Side-chain edits in a minibinder against a LytTR-type domain

The target was an HTH LytTR-type domain-containing protein from Chitinophaga.

Target sequence: MMDDFLFVKQSNGLFTKVDSRGIVLVEARGGCSKIVTTGGHYLVNSTLGELEGILPEIHFCRVNRSCLVGIGHISGFTVESIFILDKEVALTKAYAEKFFERVKVVF

Starting binder sequence: SREIERNIKVIEEAILAEYEDEDDREVVREFFAKLDTPEKRESFWKMMQGSGKKVKLKGASGVVIVSENGALLLRVHIRRLIRERRAQ

Modelled complex:
């Protein structure tokens, strides 16, 4: 059973429970972040770096300056791109080695 | 096809140069030996050709230009294969 939940504060003051395994990706939005889930999204005041520190490392990997991806939601990748949902997200050099270490590949 | 084979030979030479241990070098040779059909070699070469930043890999028989991330993926994979061999 998934043990990793967080409560995200919405603009109306409600703290909504979010299962970390349902988080597909997190996008930086200036000083804020967009948490994209299988059921929608949440805008939060935390930075991408702060969320990276809170979210379970086993499930997430930074892939560029502005995007943290849920490993379990990746459908494919090239050496330059991550495919996740219907999106193509850049895999930049600074983050690529760590990402490649997190995935098993067969040649 | 002949150009792809020459390019892959250079890549193998460049990777082999990173390893002094003969058991490690054998892991490298085994990896490249598995690219034993034109289709596998072409697929491997396409993986090494990205749209991003390029680097030069230098081998005894020449120089090739490949994706920086492509070279990185290859090196990460070779390191994993070596770790797995040593753990046996």
């Amino acid at each position: 059973m998934m043990d990793d939940f967080l409560f995200v504060k919405q603009s109306n003051g409600l703290f909504t429970k979010v299962d970390s395994r349902g988080i597909v990706l997190v996008e930086a939005r200036g000083g804020c972040s967009k948490i994209v889930t299988t059921g929608g999204h949440y805008l939060v005041n935390s930075t991408l770096g702060e969320l990276e520190g809170i979210l379970p490392e086993i499930h997430f990997c930074r892939v560029n300056r502005s995007c943290l991806v849920g490993i379990g939601h990746i459908s494919g990748f090239t050496v330059e791109s991550i495919f996740i949902l219907d999106k193509e997200v850049a895999l930049t050099k600074a983050y690529a080695e760590k990402f490649f270490e997190r995935v098993k590949v067969v040649f | 096809s002949r150009e792809i084979e020459r390019n892959i030979k250079v890549i193998e030479e460049a990777i082999l140069a990173e390893y002094e241990d003969e058991d490690d070098r054998e892991v490298v040779r085994e990896f490249f030996a598995k690219l034993d059909t034109p289709e596998k070699r072409e697929s491997f070469w396409k993986m090494m050709q990205g749209s991003g930043k390029k680097v030069k890999l230098k081998g005894a028989s020449g120089v090739v230009i490949v994706s920086e991330n492509g070279a990185l993926l290859l090196r990460v994979h070779i390191r994993r294969l070596i770790r797995e061999r040593r753990a046996q």

All structures and binding outcomes described here were computed rather than measured.

The first trial changed binder G to K at position 52, whose loop backbone hydrogen-bonded to target E80, and G to M at position 70, which grazed target V79 from helix 4. Relative to the starting design, the pair weakened the predicted association. The new side chains met those same residues, but binder F44, M47 and S67 lost contacts, suggesting that the added bulk displaced neighbours.

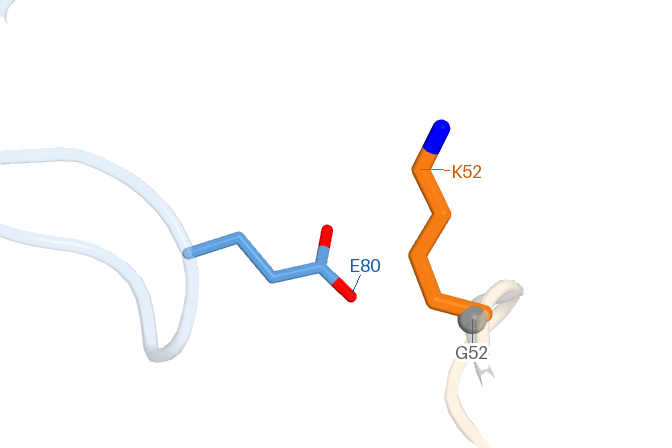
G to K at position 52 beside target E80, with the old binder overlaid on the new model, the old side chain gray, the new one orange and the target blue. Only one of the repeated predictions is pictured each time, with dashes for its possible hydrogen bonds; only those that persist from model to model count as bonds in the text.

The second trial changed F to E at position 31, against target F107; G to L at position 50, near target V79 and E80; and R to S at position 79, salt-bridged to target E97 and E101. These edits severely compromised predicted affinity. Binder L50 reached target V79, but the salt bridges and most of the contact at position 31 disappeared, probably outweighing that gain.

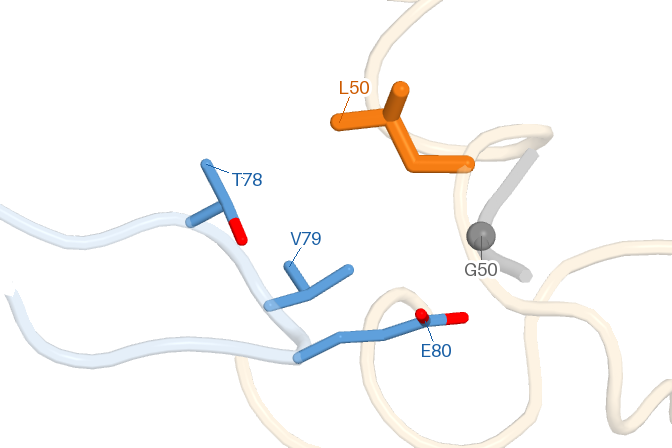
G to L at position 50, with target T78, V79 and E80.

The third trial altered helix 4: L to K at position 72, against target E97 and F100; H to V at position 77, against target V105 and F107; and R to Y at position 80, hydrogen-bonded to the target backbone at E101 and V103. The computed binding outlook was strongly negative. No reliable complex emerged, perhaps because nonpolar packing and hydrogen bonding were disturbed together.

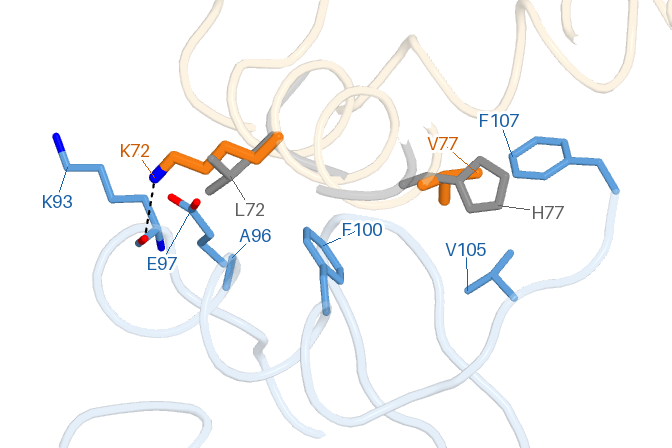
L to K at position 72 and H to V at position 77, with target E97, F100, V105 and F107.

The fourth trial changed S to Y at position 67, a strand residue hydrogen-bonded to target E80, and L to V at position 73, which faced target V79, F100 and F107 from helix 4. Together they gave a much lower predicted affinity. The binder could not be placed with confidence; tyrosine may have been too large, or valine too short.

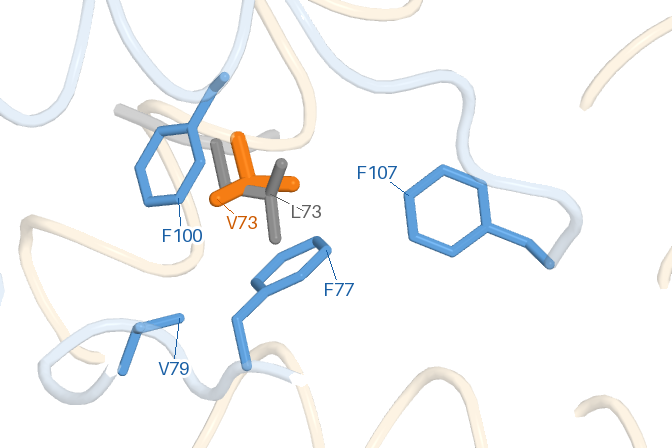
L to V at position 73, with target F77, V79, F100 and F107.

The fifth trial changed F to R at position 31, in helix 2 against target F107, and S to M at position 51, a loop residue brushing target E80. The pair appeared to impair modelled binding. Although R31 hydrogen-bonded to the backbone of target F107, and the M51 backbone to target E80, binder M47 and L73 lost nonpolar contacts that may have mattered more.

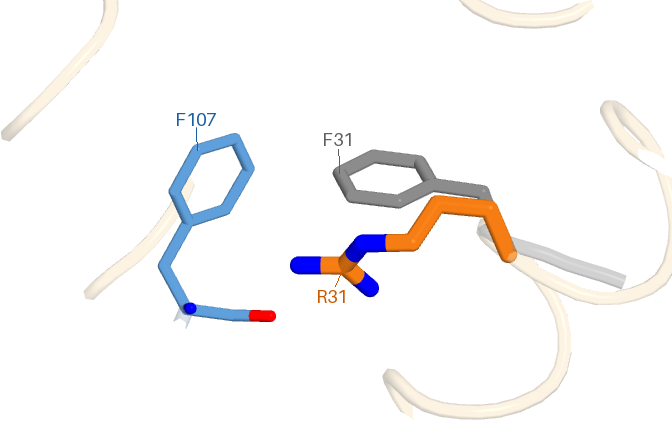
F to R at position 31, with target F107.

The sixth trial changed F to W at position 44, against target F107; N to Y at position 69, hydrogen-bonded to the target backbone at V79 and L91; and L to M at position 73, against target V79, F100 and F107. Judged against the running best, they conferred greatly diminished predicted binding. No dependable arrangement was found, possibly because tyrosine could not reproduce the bonds of the compact asparagine amide.

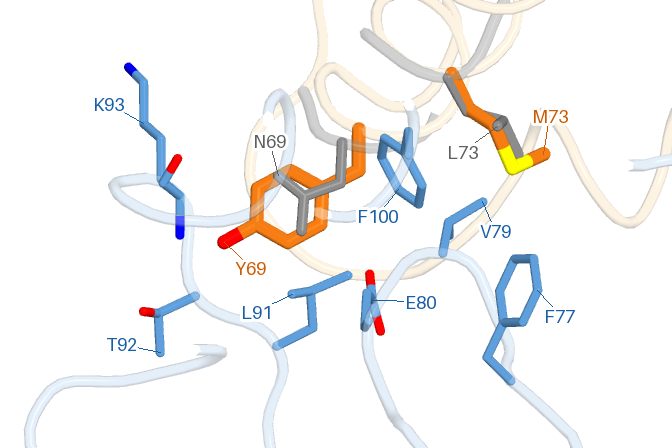
N to Y at position 69 and L to M at position 73, with target V79, L91 and F100.

The seventh trial changed M to I at position 47, in helix 3 against target V79 and F107; S to Y at position 67, bonded to target E80; and H to R at position 77, against target V105 and F107. Relative to the running best, still the starting design, the predicted association weakened greatly. The model was too uncertain to reveal which edit was responsible.

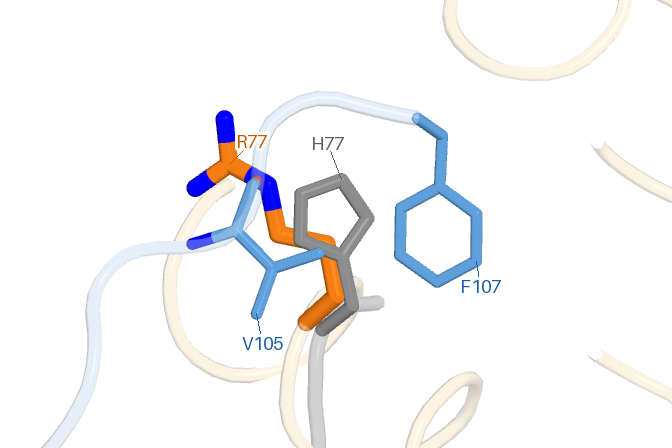
H to R at position 77, with target V105 and F107.

The eighth trial changed L to I at position 16, in helix 1 without lasting target contact, and G to Q at position 52, whose backbone bonded to target E80. The pair boosted predicted affinity and was carried forward. I16 stayed off the interface, while Q52 kept the existing bond, rested against target E80 and hydrogen-bonded to its backbone. This may have secured the loop, although neither edit was tested alone.

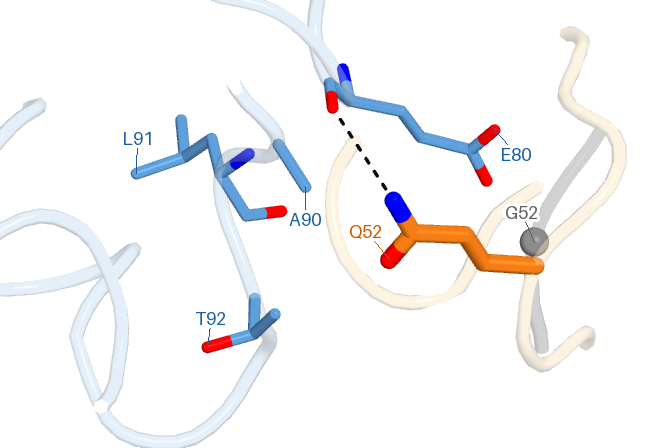
G to Q at position 52, with target E80, A90, L91 and T92.

The ninth trial changed S to T at position 51, whose backbone now bonded to target E80, and L to F at position 73, against target V79, F100 and F107. The computed binding outlook was positive, and both edits were kept. T51 preserved the bond, while F73 additionally reached target F77 and V105. Its larger ring plausibly filled this hydrophobic patch more completely.

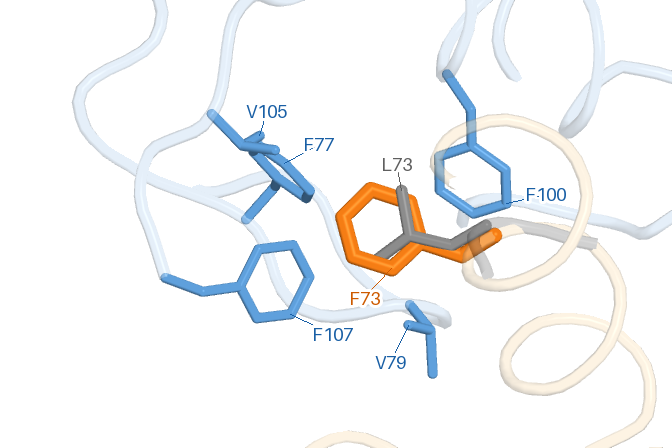
L to F at position 73, with target F77, V79, F100, V105 and F107.

The tenth trial changed M to V at position 47, against target F107; G to Y at position 70, close to target V79; and F to L at position 73, in the hydrophobic patch. Introduced together, they gave a sharply reduced predicted affinity. Y70 leaned on target V79, but V47 lost contact, L73 fell short of target F77 and V105, and the binder loop lost its bonds to target E80. Both poorer filling and crowding may have contributed.

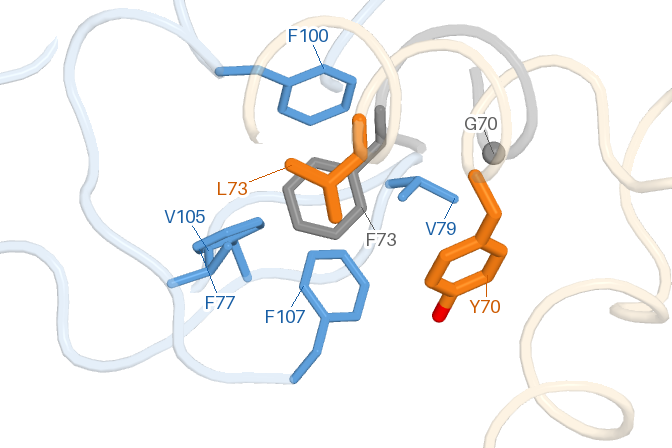
F to L at position 73 and G to Y at position 70, with target F77, V79, F100 and V105.

The eleventh trial changed E to D at position 13, off the interface; T to S at position 51, bonded to target E80; and Q to G at position 52, bonded to target E80 and L91. These edits appeared to have little effect on modelled binding and were not kept. Both loop residues still bonded to target E80 through their backbones. The T51 and Q52 side chains thus seemed dispensable here, pointing to F73 as the likelier source of the ninth trial's gain.

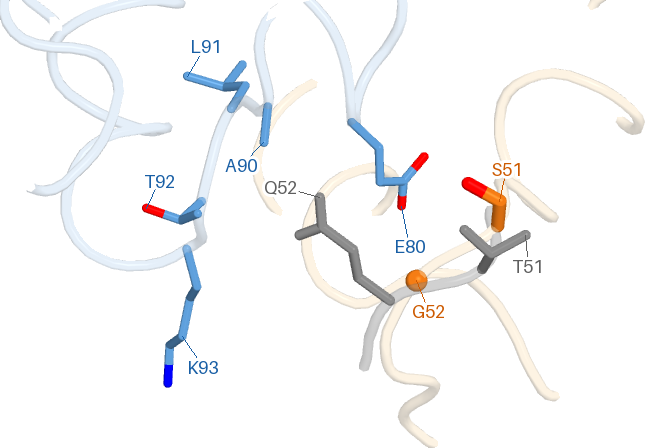
Q to G at position 52 and T to S at position 51, with target E80 and L91.

The twelfth trial changed E to Q at position 3 and I to L at position 15, both in helix 1, and I to E at position 65, in strand 2. None had touched the target consistently. Judged against the running best, they conferred improved predicted binding and were retained. The new residues also made no lasting target contacts, leaving the gain unexplained.

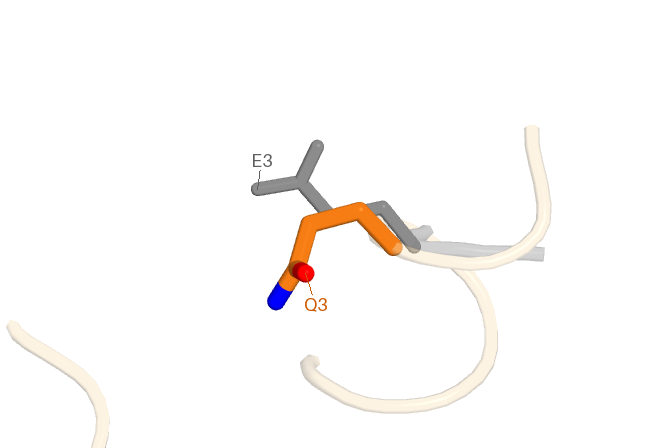
E to Q at position 3, with no target residue near enough to draw.

The thirteenth trial changed G to E at position 70, near target V79; L to K at position 72, against target A96, E97 and F100; and F to Y at position 73, in the hydrophobic patch. Relative to the running best, the predicted association became far weaker. No convincing complex formed, plausibly because charges and a hydroxyl were costly to bury against a largely nonpolar surface.

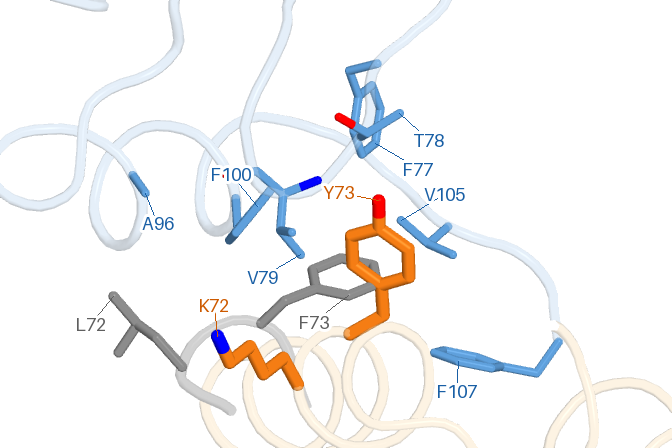
F to Y at position 73 and L to K at position 72, with target F77, V79, A96 and F100.

The fourteenth trial changed K to L at position 53, a loop residue skimming target E80, and H to Y at position 77, against target V105 and F107. The pair compromised predicted affinity. Y77 kept the same partners, but L53 made no stable contact and binder Q52 lost its bonds to the target backbone. Removing a positive charge near target E80 may have unsettled the loop.

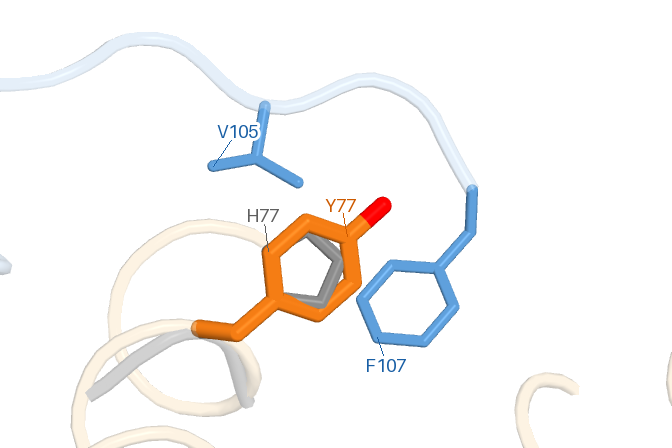
H to Y at position 77, with target V105 and F107.

The fifteenth trial changed N to I at position 69, bonded to the target backbone at V79 and L91, and R to Y at position 79, salt-bridged to target E97. The computed binding outlook was negative. I69 touched target V79, E80, T92, K93 and F100 without hydrogen bonding, and Y79 disengaged. Broader packing apparently could not replace the polar interactions.

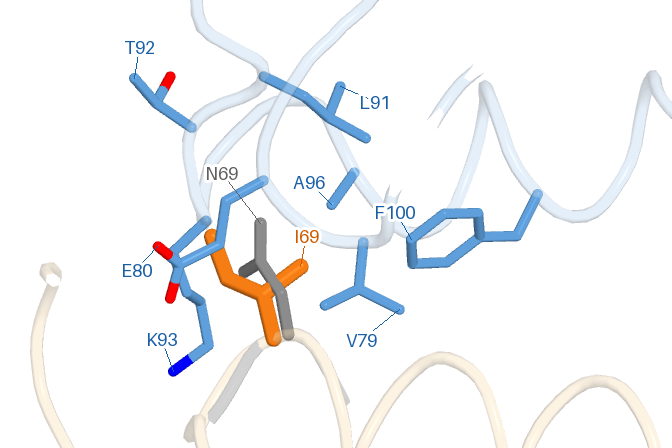
N to I at position 69, with target V79, E80, L91, T92, K93 and F100.

The sixteenth trial changed S to H at position 67, bonded to target E80, and F to Y at position 73, in the hydrophobic patch. The pair appeared to impair modelled binding. H67 kept the bond, but Y73 lost target F77 and V79, and binder Q52 lost its bonds to the target backbone. The hydroxyl or the bulkier histidine may have shifted the binder.

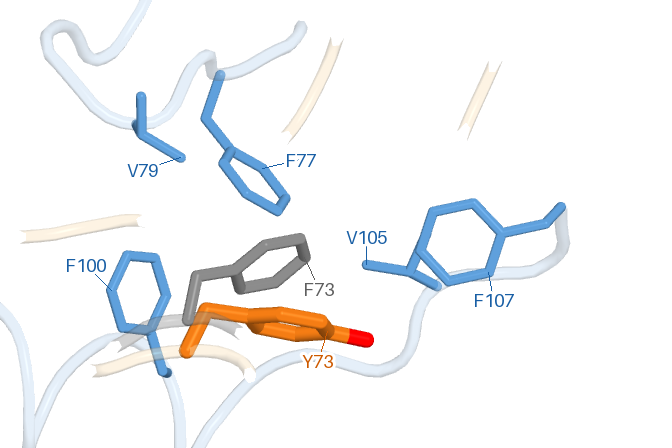
F to Y at position 73, with target F77, V79, F100, V105 and F107.

The best design overall came from the twelfth trial. It carried Q3, L15, I16, T51, Q52, E65 and F73, had a confidently modelled interface, and was predicted to bind far better than the start.

Final binder sequence: SRQIERNIKVIEEALIAEYEDEDDREVVREFFAKLDTPEKRESFWKMMQGTQKKVKLKGASGVVEVSENGALFLRVHIRRLIRERRAQ

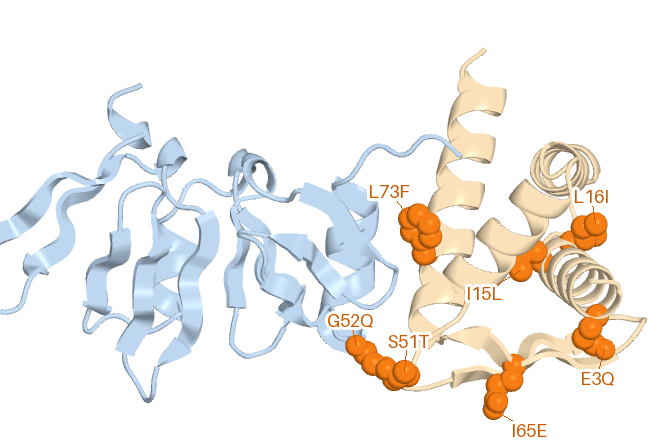
The final complex, with the target pale blue, the binder pale orange and side chains differing from the start as orange spheres.

The predictions favored a binder helix covering target F77, V79, F100, V105 and F107, with phenylalanine at position 73, flanked by binder L72, V76 and H77 and supported by F31 and M47. Around this core, the favored designs kept polar anchors: binder N69 and R80 bonded to the target backbone, binder E68 and R79 paired with target K93 and E97, and a small S67 and the loop backbone at positions 51 and 52 engaged target E80. Because edits came in groups, the cautions remained tentative, but the predictions favored avoiding bulk at position 70, lysine at 72, a smaller or hydroxyl-bearing side chain at 73, and loss of the amide at 69 or the positive charge at 79.